# Substitutions in a nanobody designed against YcgJ

The target is the bacterial putative methyltransferase YcgJ: MFVKYVRERTDLFDGRPKRLLHVAPESHIAAILKGVPNIDYLSADLDSPHAMVKMDITQIEFPDNSFDIIYCSHVLEHVTEDRQAMREFRRVLKSDGWAILQVPITADITDEDPSVTDPDERLKRFGQHDHVRRYGPDYADRLAESGFDVTVDDWGSQLSPATVKKYGIAPEELIYFCRKG

The starting binder is a nanobody: QVQLQESGGGLVQAGGSLRLSCAASGGTFSDYLMGWFRQAPGKEREFVAASYDIVDVEYYADSVRGRFTISRDNAKNTVYLEMNSLKPEDTAVYYCAAMAPNNKSLDDPGVWDFWGQGTQVTVSS

Predicted complex (target, then binder):
């Protein structure tokens, strides 16, 4: 989904120089992004030795306006201060840049409780031992409140069945495309 | 060892068309970027076009965008350059090239791993 979306709807593959931040890099996406001409690719993770840098996304140690592109998928549901991370993403994103900030949407409205710290209670309430919330569709409002101009794109639902099968797309997944506002 | 062989060069009048082919052998290159460079007499080798088939993207130099089309047939290990609306300034030796994907600039001949021998294209006024 991500690679086909960014090919069709963004400037990732236009051949012009860009700096890209890939948070918690998926190996197959990282392999593709490392091969894109003129992309200054940086991968970051809090704990993984496979990322190029160690990074706490609630306190990103880069200047304002450092990146043209930010991709972060399936991270923010693990982050207690998710709004602070969103503000940091916005801060380090260039004014003409964009971000794709994906989370699983598994609730009708976002369910979180910072007092729930026990992994077994987290599993019961949030679906995994290390999740600190379940996001609802109001996730887009959280992004907007952090200063992003958010487009919630149902792009996958518009694809032909043949395309969905060919690329292994989840057609119900919404794309959260963010500009710096 | 990968070998690249160009064909299809020749003499054509301005406004005409030519199609170049580059057959690859000696390896699997479906994961490679395949591309074309050209070198006019007394000039540096310059980027023309590339195909990054894994992501289904084509790149073009500004001087040829809209006139040239790169395409690829992986079953035949062949890359093509269809050249339309040819101009005298398109006169050059055209080289096929291949490289493993990387973040470097396509314009730098030094980042390309394999090269063909070249085929002459001459566009008369």
């Amino acid at each position: 989904m991500f690679v086909k979306y960014v090919r069709e709807r963004t400037d990732l593959f236009d051949g012009r120089p860009k700096r890209l931040l890939h948070v918690a890099p998926e190996s197959h996406i990282a392999a593709i992004l490392k091969g894109v001409p003129n992309i200054d690719y940086l991968s970051a993770d809090l704990d993984s030795p496979h990322a190029m840098v160690k990074m706490d996304i609630t306190q990103i140690e880069f200047p304002d306006n450092s990146f043209d592109i930010i991709y972060c998928s399936h991270v923010l549901e693990h982050v207690t201060e998710d709004r602070q991370a969103m503000r940091e993403f916005r801060r380090v994103l260039k004014s003409d840049g964009w971000a794709i900030l994906q989370v699983p949407i598994t609730a009708d409205i976002t369910d979180e409780d910072p007092s729930v710290t026990d992994p077994d209670e987290r599993l019961k309430r949030f679906g995994q031992h290390d999740h600190v919330r379940r996001y609802g569709p109001d996730y887009a409002d959280r992004l907007a409140e952090s200063g992003f101009d958010v487009t919630v794109d149902d792009w996958g639902s518009q694809l032909s069945p043949a395309t969905v099968k060919k690329y292994g797309i989840a057609p119900e997944e919404l794309i959260y495309f963010c500009r710096k506002g | 060892q990968v070998q690249l062989q160009e064909s299809g060069g020749g003499l054509v009048q301005a406004g005409g068309s030519l199609r170049l082919s580059c057959a690859a052998s000696g390896g699997t290159f479906s994961d490679y970027l395949m591309g074309w460079f050209r070198q006019a007499p007394g000039k540096e080798r310059e980027f023309v076009a590339a195909s990054y088939d894994i992501v289904d993207v084509e790149y073009y130099a500004d001087s040829v965008r809209g006139r040239f089309t790169i395409s690829r047939d992986n079953a035949k290990n062949t890359v093509y350059l269809e050249m339309n609306s040819l101009k005298p300034e398109d006169t050059a030796v055209y080289y096929c090239a291949a490289m493993a994907p990387n973040n470097k600039s396509l314009d730098d001949p030094g980042v390309w791993d394999f090269w063909g021998q070249g085929t002459q294209v001459t566009v008369s006024s």

Residues are numbered sequentially along each chain, not by an antibody scheme. Every structure and binding effect described here is computed rather than measured.

The site has two neighboring parts. The binder's CDR2 loop meets target Val3, Arg7 and Phe13, while CDR3 lies along target Leu33 to Ile39, where a helix runs through a loop into a strand. Both CDRs touch target Gly35 and Pro37.

## V55Q+Y59I+N102Q

Binder Val55 rests on target Val3 and Phe13, and its backbone hydrogen-bonds to Arg7. Binder Tyr59 covers target Gly15 and Pro37, and binder Asn102 grazes the helix end.

The calculation strongly disfavors this variant and finds no reliable binding mode, so the damage cannot be traced to one substitution.

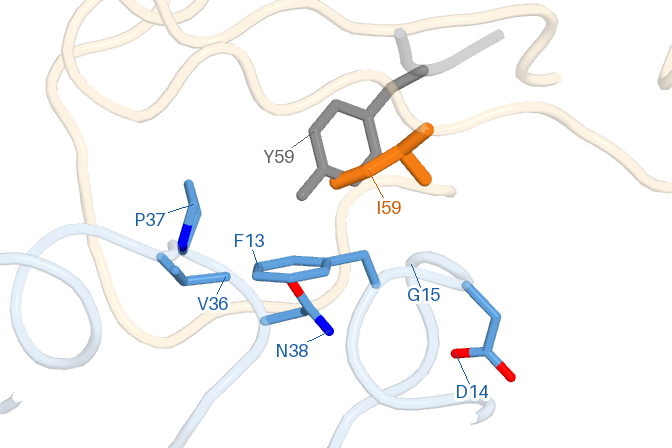
Y59I near target Phe13, Gly15 and Pro37, with the old side chain gray, the new one orange and the target's residues blue. Here and below, any dashes link polar atoms that lie close in one sampled model; the text follows the consensus of the predictions, so the two can differ.

## Y52W

Binder Tyr52, in CDR2, packs only against target Gly35.

Tryptophan comes out ahead in the prediction, and this variant becomes the running best. It keeps that contact and adds target Phe13, Ile32, Val36 and Pro37. The larger ring probably buries a hydrophobic patch that tyrosine leaves partly exposed.

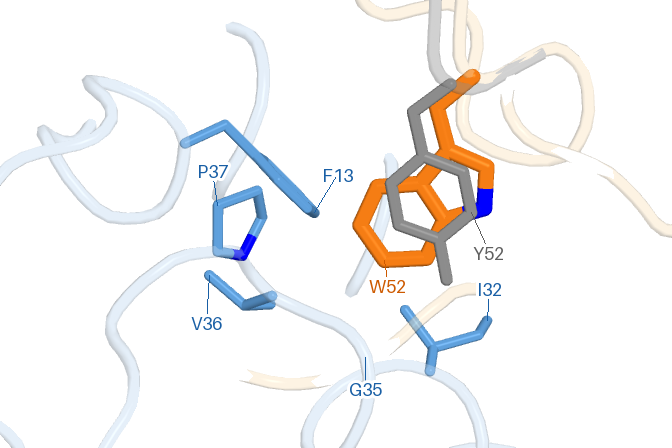
Y52W with target Phe13, Ile32, Gly35, Val36 and Pro37.

## K104G+D107T

In the binder's CDR3, Lys104 brushes target Pro37 and Asn38, while Asp107 makes no lasting contact.

The variant is expected to be a much weaker binder. Gly104 skims target Lys34 and Gly35, and binder Asn103 loses its hold on target Asn38 and Ile39. Binder Thr107 stays off the target, so a change in loop shape may be responsible.

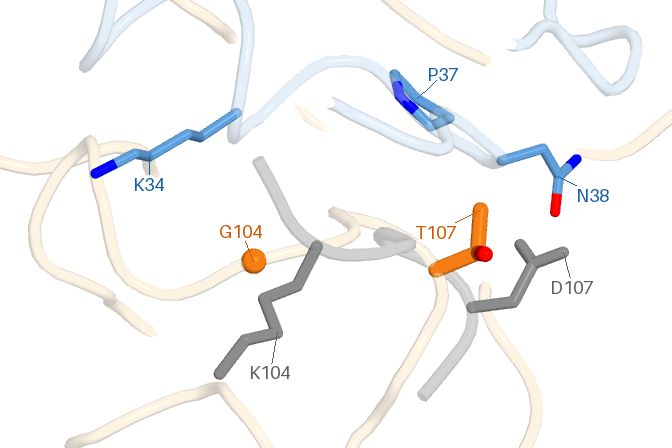
K104G+D107T near target Lys34, Pro37 and Asn38, with the old binder laid onto the new pose.

## D56N+Y59D+N103D

Binder Asp56 forms a salt bridge with target Arg7, Tyr59 leans on target Pro37, and Asn103 hydrogen-bonds to the target backbone at Asn38 and Ile39.

This combination falls far behind in the prediction and cannot be placed with confidence. Losing the salt bridge could be costly, as could putting negative charges beside a proline ring and backbone carbonyls.

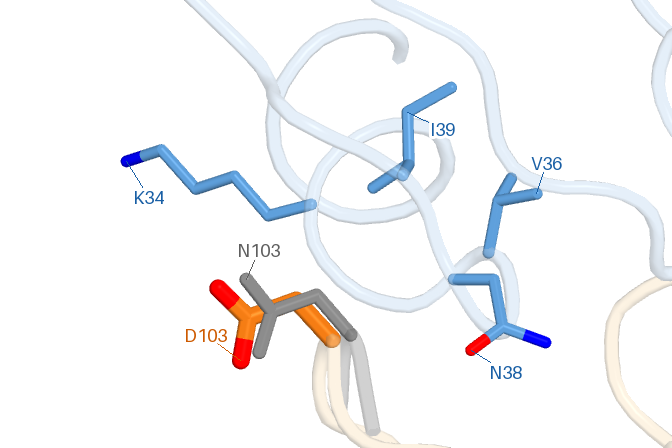
N103D laid onto the earlier design's pose, beside target Lys34, Val36, Asn38 and Ile39.

## A100V+S105D

In CDR3, Ala100 has no stable target contact, and Ser105 just reaches target Asn38.

The prediction is essentially unchanged, and the pair is not kept. Binder Val100 remains off the interface, while Asp105 packs against target Asn38 without evident benefit.

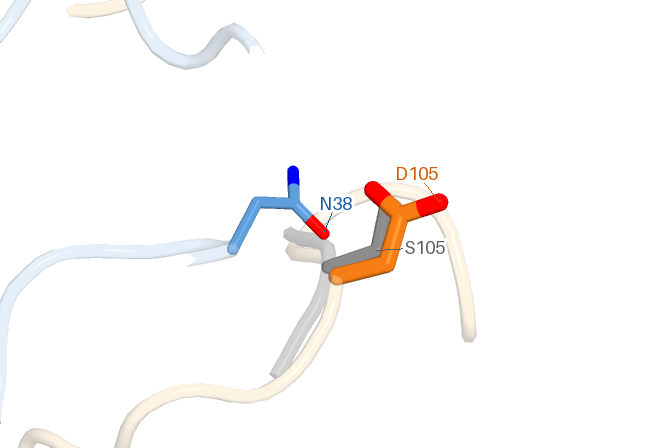
S105D beside target Asn38.

## Y59L+N103L+S105N

Binder Tyr59 sits on target Pro37, Asn103 bonds to the target backbone, and Ser105 lightly touches target Asn38.

The calculation heavily disfavors the variant, leaving no trustworthy pose. Leucine's side chain cannot form hydrogen bonds, a plausible problem at position 103, although the other substitutions may contribute.

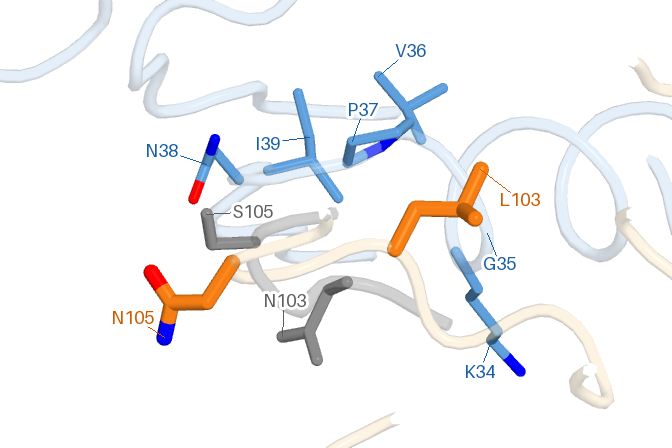
N103L+S105N laid onto the earlier design's pose, along target Lys34 to Ile39.

## N103M

Binder Asn103, which hydrogen-bonds to target Asn38 and Ile39 and packs against the latter, now changes alone.

Predicted binding is far weaker, and no dependable complex emerges. This one substitution is enough to do the damage, probably because methionine lacks the short amide that pairs with the target backbone.

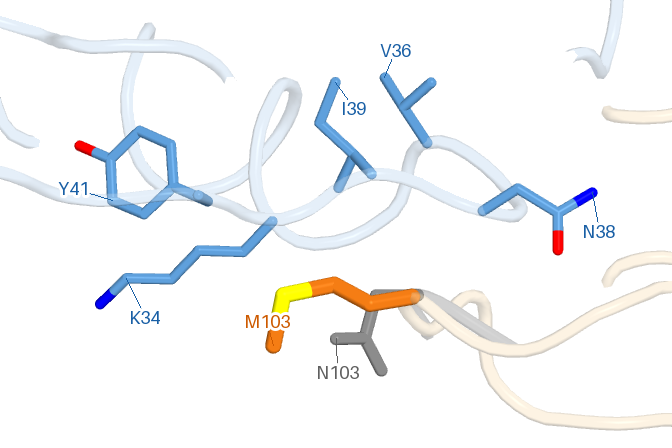
N103M with target Lys34, Val36, Asn38, Ile39 and Tyr41.

## M99R+K104G

Binder Met99 has no steady partner on the target, and Lys104 grazes target Pro37 and Asn38.

The calculation favors this pair, which joins Y52W in the running best. Arg99 brushes target Pro37, and Gly104 keeps the lysine's faint contacts, too little to explain the gain. Since glycine is acceptable here, the loss with K104G+D107T may stem from D107T or from that particular pairing.

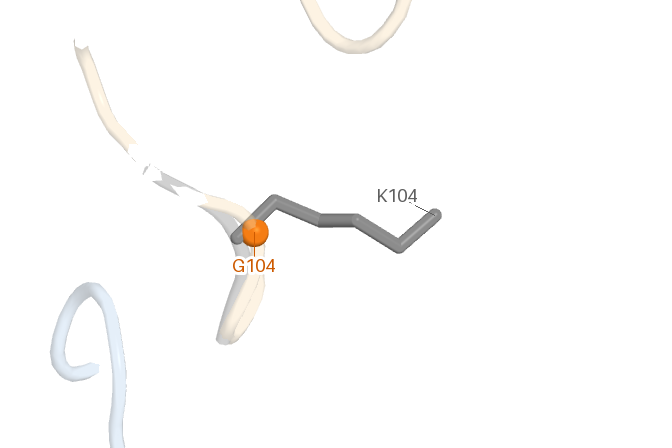
K104G, with no target residue close enough to be drawn.

## L33Y+W52H

The binder's Leu33, in CDR1, just reaches target Pro37. Its Trp52 covers target Phe13 and Gly35 to Pro37.

The variant comes out far behind in the prediction. Binder Tyr33 packs against target Pro37, while binder Tyr59 leaves that proline and hydrogen-bonds to the backbone of target Phe13. His52 holds no steady contact, so lost tryptophan packing is a likely contributor.

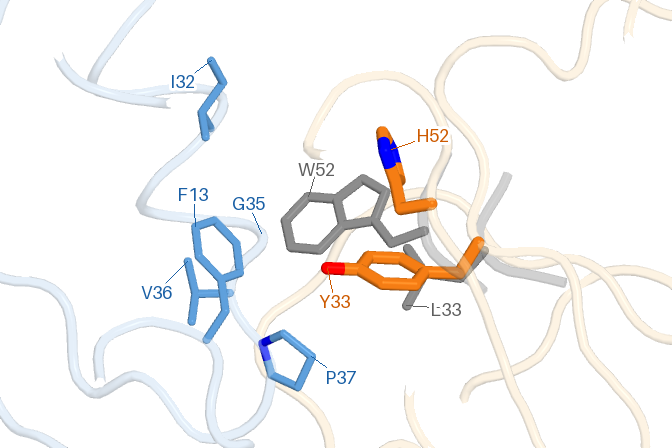
L33Y+W52H with target Phe13, Ile32 and Gly35 to Pro37.

## L33I

Binder Leu33, with its marginal contact to target Pro37, is exchanged for its isomer.

The prediction is about level, so leucine stays. Ile33 only skims target Gly35, consistent with a position at the rim of the interface.

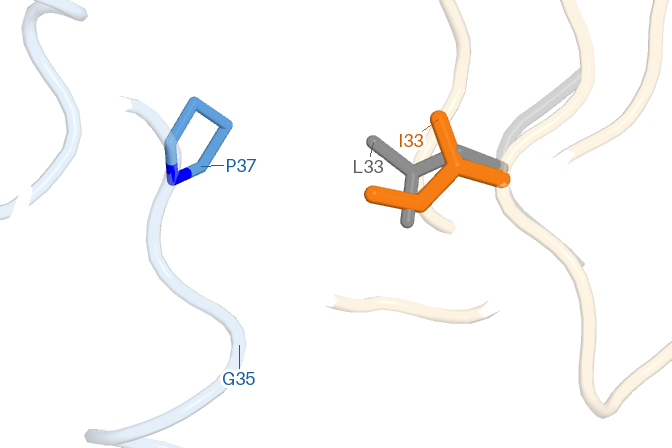
L33I near target Gly35 and Pro37.

## Y32L+D53E

Neither binder Tyr32 in CDR1 nor Asp53 in CDR2 touches the target consistently.

Expected binding is about the same, and the running best stands. The replacements make no lasting contact either, which probably explains the tolerance.

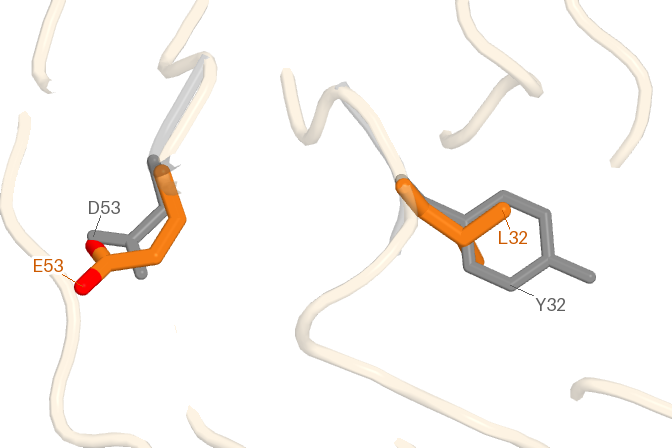
Y32L+D53E, with no target residue near enough to be shown.

## Y59F+N102Q+L106Q

Binder Tyr59 lies against target Phe13, Gly15 and Pro37. In CDR3, Asn102 skims target Lys34 to Pro37, and Leu106 rests on that proline.

The variant is strongly disfavored by the calculation, with no well-defined pose. The missing hydroxyl, the longer amide or the loss of a nonpolar partner for the proline could each matter.

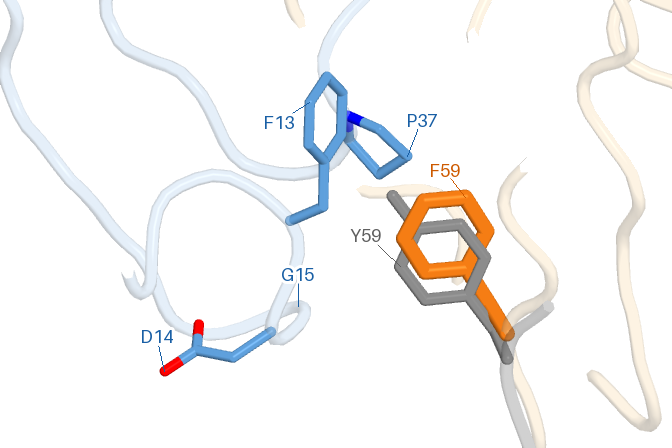
Y59F with target Phe13, Asp14, Gly15 and Pro37.

## A100V+S105D+V111T

Of these CDR3 residues, Ala100 and Val111 lack steady target contacts, and Ser105 brushes target Asn38.

The variant is expected to be a stronger binder and becomes the running best. Asp105 packs against target Asn38 and hydrogen-bonds to it. Binder Asn103 trades its bond to the backbone of target Ile39 for bonds to those of target Leu33 and Lys34, and packs against that lysine. Binder Trp52 loses contact with target Pro37.

Binder Val100 and Thr111 remain off the interface. Because A100V+S105D alone is neutral in the earlier design, the gain may depend on V111T, on the M99R+K104G background, or on both.

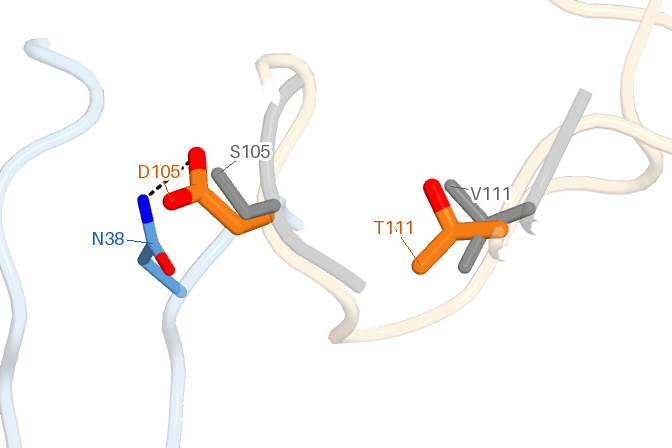
S105D+V111T with target Asn38.

## W52D+Y59L+N102S

Binder Trp52 covers target Phe13, Ile32, Gly35 and Val36. Binder Tyr59 meets target Pro37, and binder Asn102 grazes the helix end.

Predicted binding drops sharply, and the nanobody's placement becomes uncertain. A small charged residue probably suits the hydrophobic patch poorly, though W52D is not tested alone.

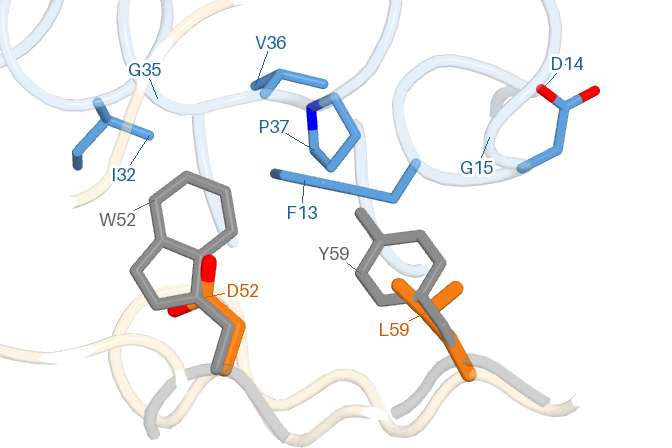
W52D+Y59L laid onto the earlier design's pose, near target Phe13, Gly15, Ile32 and Pro37.

## R99I+P101A+G104Y

Binder Pro101 sits against target Gly35. Binder Arg99 and Gly104 lightly touch target Pro37, the glycine also reaching Asn38.

This variant trails far behind in the prediction, without a credible binding mode. Removing a rigid proline and replacing glycine with a bulky ring may reshape CDR3, but the three effects cannot be separated.

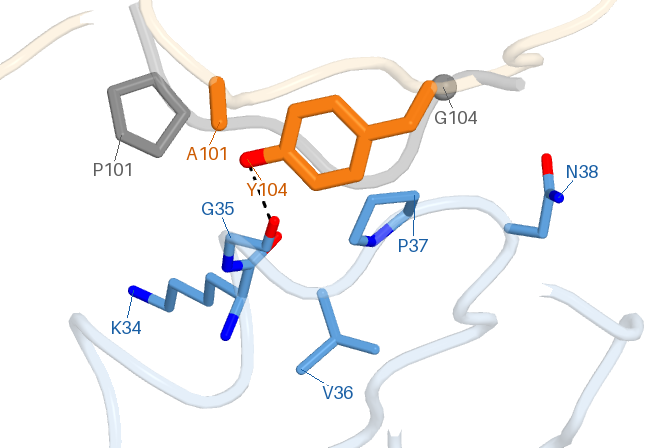
P101A+G104Y along target Lys34 to Asn38.

## W52H+D56W

Binder Trp52 occupies the hydrophobic patch, and Asp56 pairs with the charge of target Arg7.

Much weaker binding is expected. His52 makes only a hydrogen bond to the backbone of target Gly35, and Trp56 packs against target Arg7 and Tyr167. Binder Asp105 also lets go of target Asn38. The new contacts apparently cannot make up for the lost packing and polar bonds.

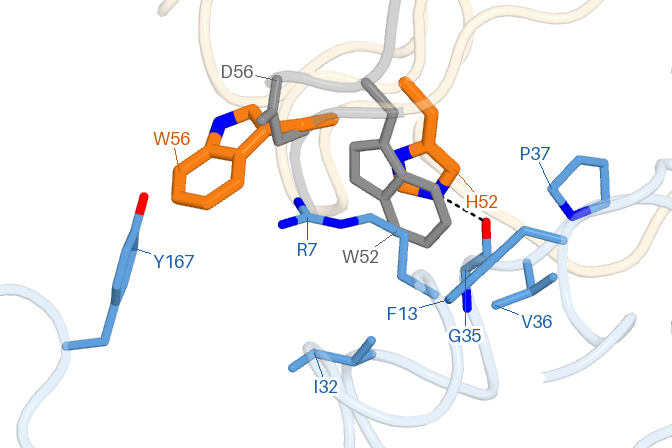
W52H+D56W with target Arg7, Phe13, Ile32, Gly35 and Tyr167.

## Y52W+M99R+A100V+K104G+S105D+V111T

The best design overall carries these six substitutions. It comes out far ahead of the start in the prediction, and its interface is modelled with confidence.

Its sequence is: QVQLQESGGGLVQAGGSLRLSCAASGGTFSDYLMGWFRQAPGKEREFVAASWDIVDVEYYADSVRGRFTISRDNAKNTVYLEMNSLKPEDTAVYYCAARVPNNGDLDDPGTWDFWGQGTQVTVSS

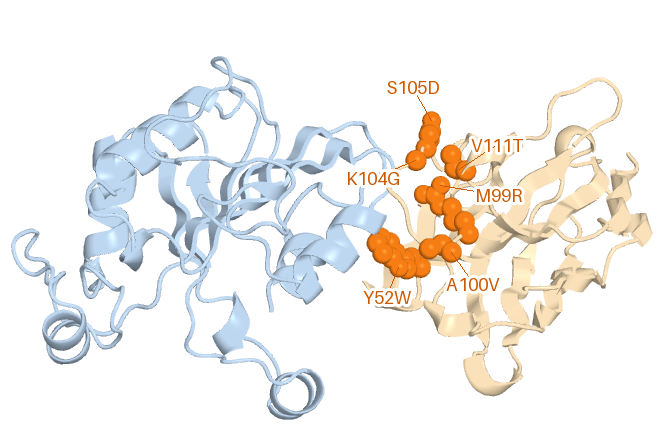
The final complex, with the target pale blue, the binder pale orange and the side chains that differ from the start as orange spheres.

## What YcgJ wants from a binder

In CDR2, the predictions favor a large aromatic side chain, tryptophan, at position 52, over target Phe13, Ile32, Gly35 and Val36. In CDR3 they favor asparagine at 103, whose amide bonds to the target backbone at the helix end. Single substitutions support both preferences.

Around these, the favored design keeps nonpolar Val55 and Val57 on target Phe13, acidic Asp56 opposite target Arg7, Pro101 on target Gly35, and Tyr59 and Leu106 on target Pro37. Binder Asp105 adds a hydrogen bond to target Asn38. None of these is tested alone, and the same holds for binder Arg99, Val100, Gly104 and Thr111.

Binder positions 32 and 53 tolerate the changes tried, as does 33 with isoleucine. The calculation disfavors every variant that puts histidine or aspartate at 52 or replaces Asn103, Asp56, Tyr59 or Asn102, so these are the changes to avoid, bearing in mind that most are seen only in combination.